Editing a minibinder against a 4-fold beta flower domain-containing protein

The target is a 4-fold beta flower domain-containing protein from the Bacteroidota/Chlorobiota group.

Target sequence: MKTFIFTLLASISLTFSAGAQQVSLYDREGEARAYIDYDQERTIFMWDGTPVAFLEKDGSDLAIFGFDGSFLGWYEDGTIYDKEGQIVGARKDATIRITRMERMKGIQKMTPIRPITPITPIQPILKSSWSDTPLAEFLYSGKK

Starting binder: NEEYTEQEIKEAYPDDLAMYERLYEKGLMDEEEYKQTLKEQYEFLKKLIKEARKRQAEKKKKNQ

The predicted pose of the binder on its target:
């Protein structure tokens, strides 16, 4: 009886780990270039700590917006898709690519005030092909 | 007081520096932002060099 309770509490405790609050985003070369910080209202930071984009819920979808208010793409099942439905980045468990060891993160900068976002476009057919656009350029395209 | 030269950083992390240069060339950073970013990034990349050298030294100990 005590063992069952400890197992349940340990499972609950693991859901609050630091890893659950920041989710690394890997580029096509398997390098962690950015991360989603759920403790920072789902802001996307570059690995150096620069805030570049954010996730906003649109029905059952998570849309990606830049701080200039532009729509960038979608985050679906741990994968970042551009406007054409091509892959730009993914969390570790959503990619078959070999991921490199994570480097230490830079210090987070202050997050800008979020703009009013436009209506999200209809999601395209999501593809298994990667965009030619690097993850960093994609994320910076809407940065103020 | 350990100071890494710009050349040593460029040799260690050429892709990181090329990333910021491309962002600047594409107009995704203005000149003031690019200069400030480079200054901050050289300090960050120095820390990464220190971490990488520590890992390399630990690997040599295992192989001895």
């Amino acid at each position: 009886m005590k063992t069952f309770i400890f197992t349940l509490l340990a499972s609950i405790s693991l859901t609050f780990s630091a890893g659950a609050q920041q989710v690394s985003l890997y580029d096509r070369e398997g390098e962690a270039r950015a991360y989603i910080d759920y403790d920072q209202e789902r802001t996307i930071f570059m690995w150096d700590g620069t805030p570049v984009a954010f996730l906003e819920k649109d029905g059952s979808d998570l849309a990606i917006f830049g701080f200039d208010g532009s729509f960038l793409g979608w985050y679906e099942d741990g994968t970042i898709y551009d406007k054409e439905g091509q892959i730009v980045g993914a969390r570790k468990d959503a990619t078959i690519r070999i991921t490199r060891m994570e480097r230490m993160k830079g210090i987070q900068k202050m997050t800008p005030i979020r703009p009013i976002t436009p209506i999200t476009p209809i999601q395209p057919i999501l593809k298994s092909s990667w965009s030619d656009t690097p993850l960093a350029e994609f994320l910076y395209s809407g940065k103020k | 007081n350990e100071e890494y030269t710009e050349q040593e950083i460029k040799e260690a992390y050429p892709d990181d520096l090329a990333m910021y240069e491309r962002l600047y060339e594409k107009g995704l950073m203005d000149e003031e932002e690019y200069k400030q970013t480079l200054k901050e990034q050289y300090e960050f990349l120095k820390k990464l060099i220190k971490e990488a050298r520590k890992r390399q030294a630990e690997k040599k100990k295992k192989n001895q």

All structures and changes in binding here are computed predictions, not measurements.

What do Ala12Ser in the binder's first helix and Leu48Gln in its second do together?

Result: They are predicted to strengthen binding, and this mutant becomes the working design. Leu48 lay against target Arg103 and Met104; Gln48 still touches Met104 and hydrogen-bonds to its backbone. Position 12 has no steady contact either way, so glutamine seems the likelier contributor, though the pair cannot establish that.

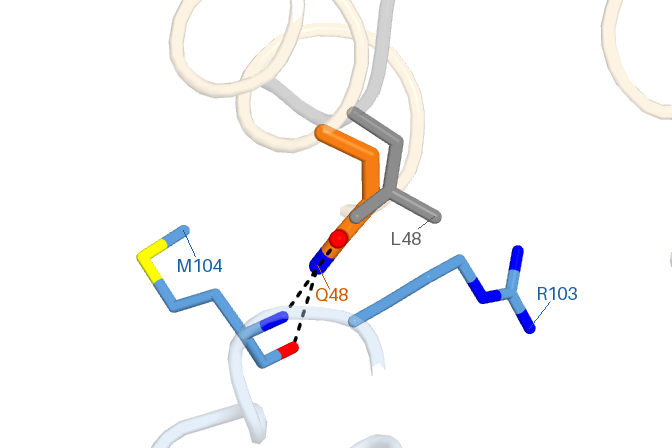
Leu48Gln beside target Arg103 and Met104, with the old side chain gray, the new one orange and target residues blue. Dashes in these pictures mark polar contacts in a single prediction; some don't hold up in repeat predictions, and the text doesn't count them.

What follows from Leu45Tyr in the second helix?

Result: Binding is far more likely, by the model, and the edit is kept. Both side chains only graze target Arg103, so direct contacts do not explain the gain. Elsewhere, binder Tyr4 settles against target Met101, Glu102 and Arg103.

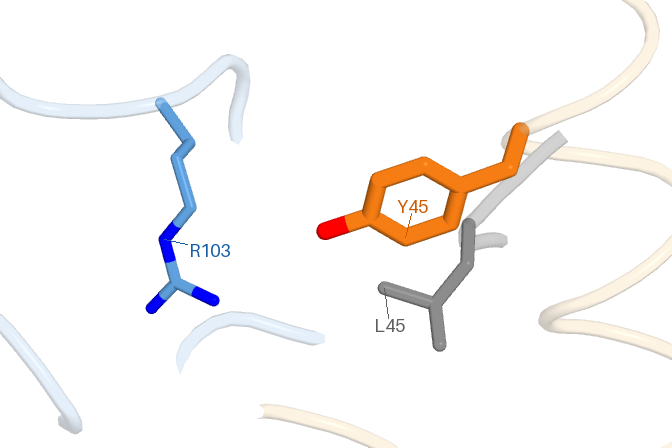
Leu45Tyr with target Arg103.

How does Ile9Tyr in the first helix fare?

Result: Predicted binding is about the same, and Ile9 stays. Neither residue steadily touches the target. Binder Tyr4 loses its new contacts, suggesting that they are dispensable.

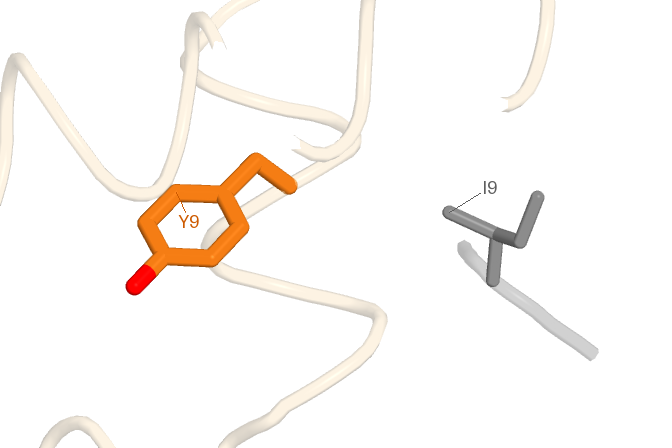
Ile9Tyr, with the old binder overlaid on the new pose and no target residue near enough to draw.

What about Leu28Arg in the loop between the helices, with Thr37Asn in the second helix?

Result: This mutant is far less likely to bind, by the model, and is dropped. It cannot be placed reliably on the target. Leu28 rested on target Glu137 and Tyr140, while Thr37 only brushed target Asp48. Putting a charge in that packed loop position may be responsible, but neither edit is tested alone.

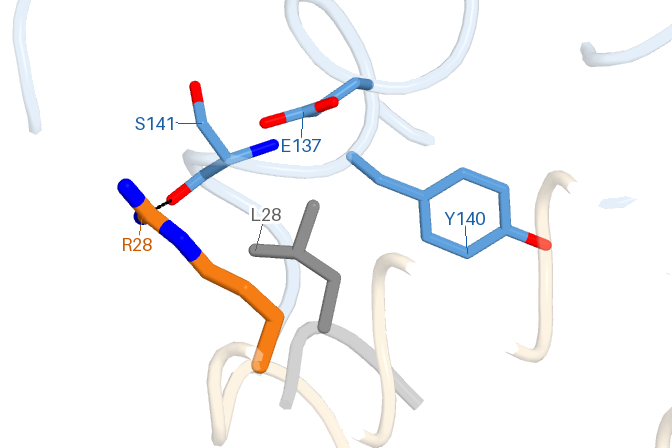
Leu28Arg with target Glu137, Tyr140 and Ser141.

What happens with Phe44Tyr and Ala52Tyr, both in the second helix?

Result: The pair is predicted to weaken binding greatly and is discarded. Phe44 touched target Met104 and Gly106; Tyr44 retains Met104 and hydrogen-bonds to the backbone of Met104 and Lys105. Position 52 makes no lasting contact, and binder Tyr4 disengages. Added hydrogen bonds evidently guarantee nothing, though either edit could be at fault.

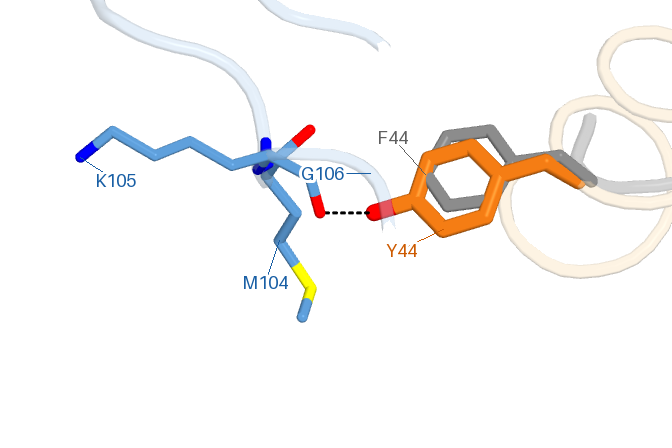
Phe44Tyr with target Met104, Lys105 and Gly106.

What if Arg22Asp in the first helix accompanies Glu33Arg in the second?

Result: Predicted binding weakens sharply, and neither edit is kept. Arg22 formed a salt bridge with target Glu137, and Glu33 another with target Lys143. Now Asp22 sits near Glu137 and Arg33 near target Lys109. Repulsion between like charges, with both bridges gone, probably outweighs Arg33's new hydrogen bond to target Thr50.

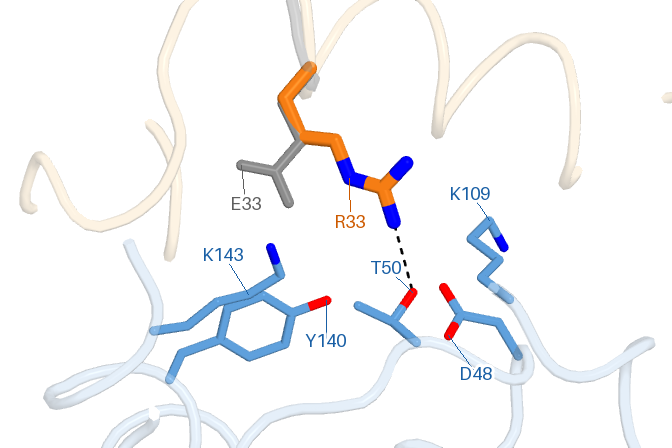
Glu33Arg with target Asp48, Thr50, Lys109, Tyr140 and Lys143.

How do Ser12Leu and Asp15Asn in the first helix affect binding?

Result: They make it much less likely, by the model, and are set aside. Ser12 touches target Arg103 in the working design, whereas Leu12 has no steady partner. Neutral Asn15 escapes the like charge of target Glu31 but forfeits a salt bridge to target Arg33. Either loss could matter.

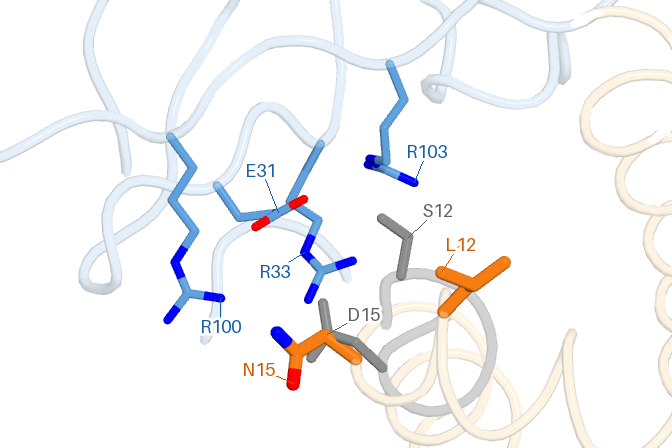
Asp15Asn and Ser12Leu with target Glu31, Arg33, Arg100 and Arg103.

What does Glu33Arg do alone?

Result: It is predicted to weaken binding severely, so Glu33 stays. No dependable pose emerges, leaving the new contacts unknown. This reversal is damaging even without Arg22Asp, probably because target Lys143 favors an acidic partner.

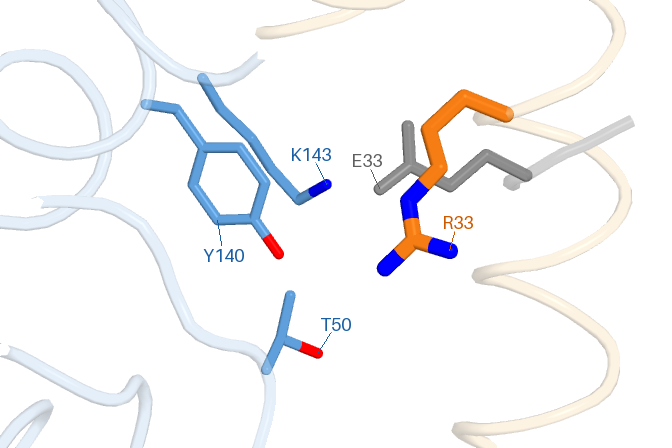
Glu33Arg with target Thr50, Tyr140 and Lys143.

What is the effect of Tyr20His in the first helix?

Result: Modelled binding is essentially unchanged, and the working design retains Tyr20. Both rings hydrogen-bond to target Asp48, suggesting that either donor can serve.

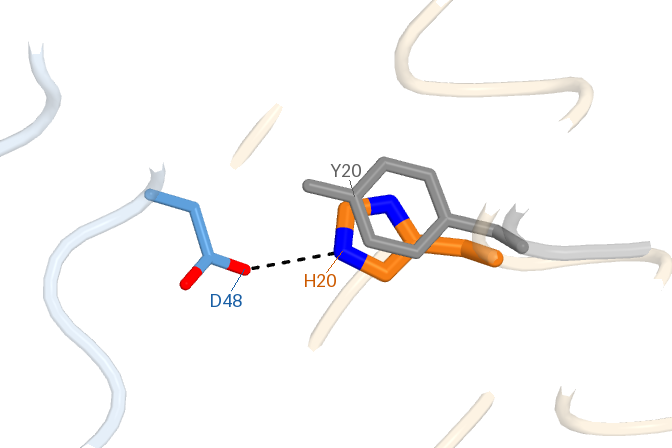
Tyr20His with target Asp48.

How does a mutant fare with Leu23Ala in the first helix and Glu40Ile in the second?

Result: By the model, it is far less likely to bind, and it goes no further. Its placement is uncertain. Leu23 nestled against target Ala136, Glu137 and Tyr140, and Glu40 paired with target Lys109. Alanine removes hydrophobic bulk and isoleucine removes the charge, so both are plausible causes.

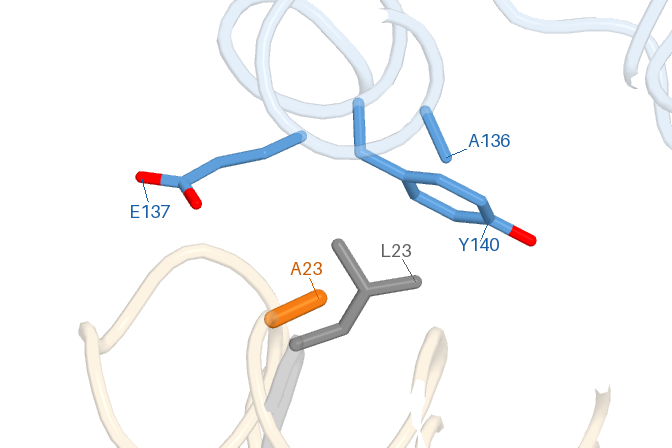
Leu23Ala with target Ala136, Glu137 and Tyr140.

What comes of Lys26Leu in the first helix?

Result: The edit is predicted to weaken binding, so Lys26 remains. Leucine lies against target Glu137 as lysine did, but cannot form its salt bridge. The charge appears to add something that packing cannot replace.

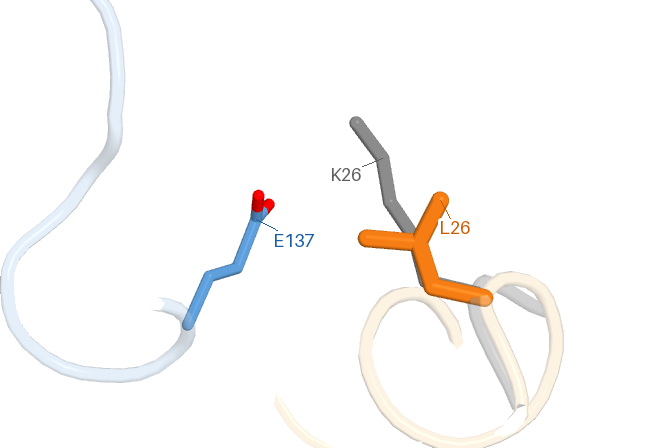
Lys26Leu with target Glu137.

What do Leu23Phe in the first helix and Gln48Asp in the second produce?

Result: Binding is predicted to be much weaker, and both are dropped. Phe23 keeps leucine's target neighbors, Ala136, Glu137 and Tyr140, while position 48 only skims target Met104 on both sides of this comparison. Binder Met19 loses target Met46 and Ala136, and binder Ser12 loses target Arg103. The larger ring might shift the helix, but the aspartate's share is unknown.

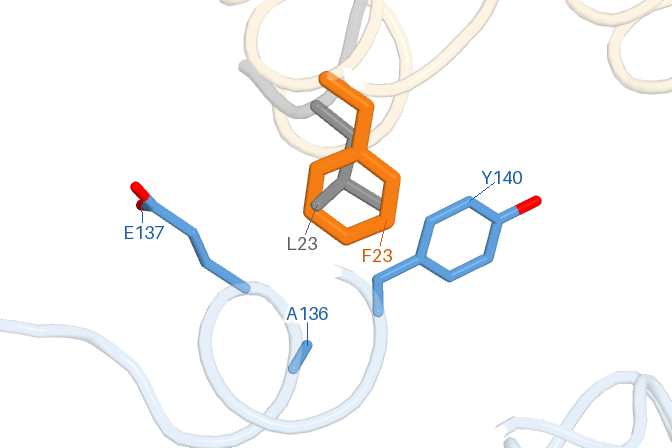
Leu23Phe with target Ala136, Glu137 and Tyr140.

What happens with Phe44Leu in the second helix?

Result: It is predicted to strengthen binding and joins the working design. Leucine keeps contact with target Met104 but gives up Gly106. Binder Lys47 now reaches Met104, while binder Ile9 touches target Arg103 and Ser12 hydrogen-bonds to it. A smaller hydrophobic side chain may let both helices settle better against this stretch.

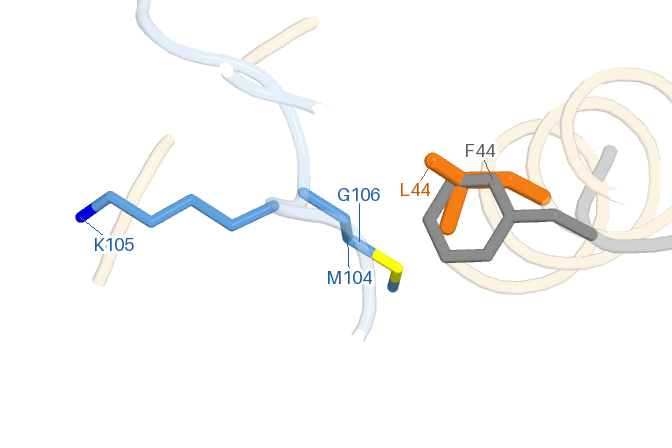
Phe44Leu with target Met104, Lys105 and Gly106.

How does Glu8Tyr in the first helix compare?

Result: This mutant is less likely to bind, by the model, so Glu8 stays. Glutamate lightly touched target Arg100 and Met101; tyrosine finds no stable contact. Binder Tyr4 and Ile9 leave target Arg103, and Ser12 loses its hydrogen bond there, so the cost may be indirect.

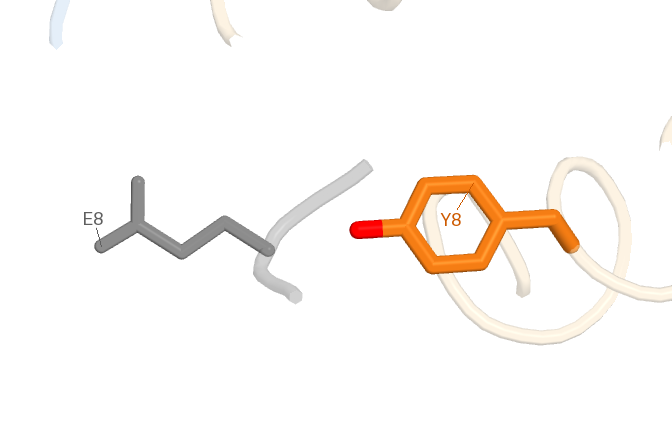
Glu8Tyr, with the old binder superimposed on the new pose and no target residue close enough to show.

What about Tyr4Leu, in the loop before the first helix?

Result: Predicted binding weakens, and Tyr4 is retained. Its ring lay against target Arg103 and Met104, whereas leucine holds neither. Binder Ile9 and Ser12 also lose Arg103, so the ring may help organize this patch in the working design.

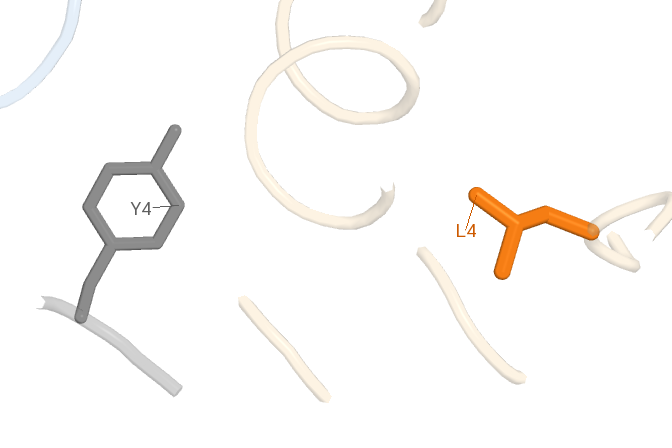
Tyr4Leu, with the old binder overlaid on the new pose and no target residue within drawing range.

What does Gln48Leu, restoring the starting residue, do?

Result: It is predicted to weaken binding greatly, so Gln48 stays. Leucine cannot hydrogen-bond to the backbone of target Met104 and scarcely reaches that residue. Binder Leu44 loses Met104 too, and Ser12 loses its bond to target Arg103. This isolated edit supports glutamine as an anchor for its neighbors.

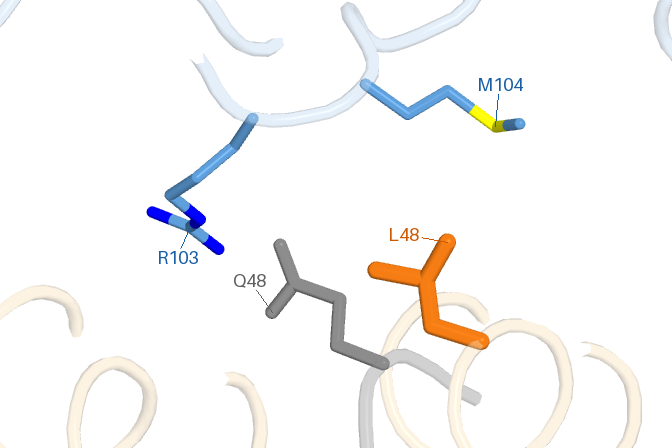
Gln48Leu with target Arg103 and Met104.

What if Gln48Leu comes with Gln41Asn, also in the second helix?

Result: Binding is far less likely, by the model, and the working design stands. Gln41 only brushed target Asp48, and the shorter asparagine has no steady contact. The backbone bond to target Met104 disappears again. Gln48Leu alone suffices for a large loss, leaving the effect of Gln41Asn unclear.

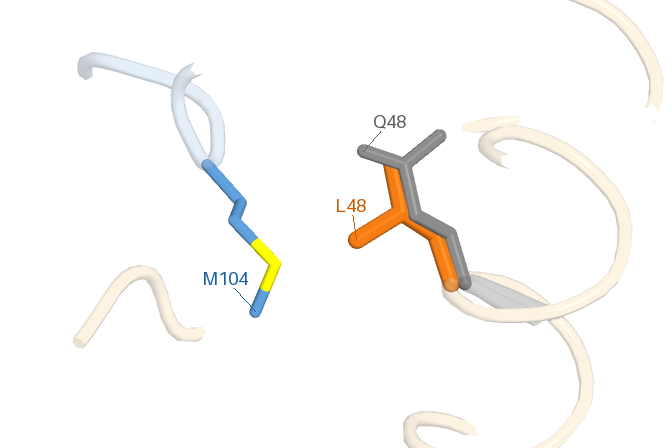
Gln48Leu with target Met104, the old binder overlaid on the new pose.

The best design carries Ala12Ser, Phe44Leu, Leu45Tyr and Leu48Gln. By the model, it is far more likely to bind than the starting binder, and its interface is confidently predicted.

Final binder: NEEYTEQEIKESYPDDLAMYERLYEKGLMDEEEYKQTLKEQYELYKKQIKEARKRQAEKKKKNQ

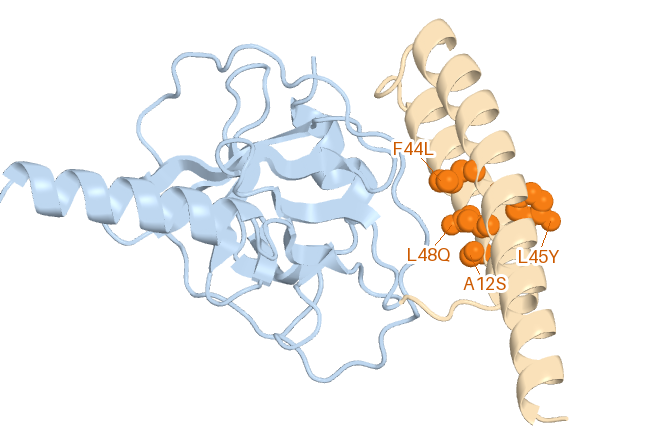
The whole final complex, with the target pale blue, the binder pale orange and side chains that differ from the start as orange spheres.

Around target Arg103 and Met104, the predictions favor glutamine at binder position 48 to bond with the backbone, leucine over phenylalanine at 44, and tyrosine over leucine at 4. Binder Ile9 and Ser12 complete this patch. Tyrosine at 45 is strongly favored, for reasons its contacts leave open.

Around target Glu137 and Tyr140, they favor keeping binder Leu23 and Leu28, although both were changed only in paired edits. Complementary charges flank this packing: binder Arg22 and Lys26 meet target Glu137, and binder Glu33 and Glu40 meet target Lys143 and Lys109. Single edits support the charges at 26 and 33. Binder Asp16, never edited, pairs with target Arg33 and Arg103, and either tyrosine or histidine at 20 serves target Asp48.

The predictions argue against reversing or removing the paired charges, replacing Gln48 with leucine, or assuming that a larger aromatic side chain will improve the fit.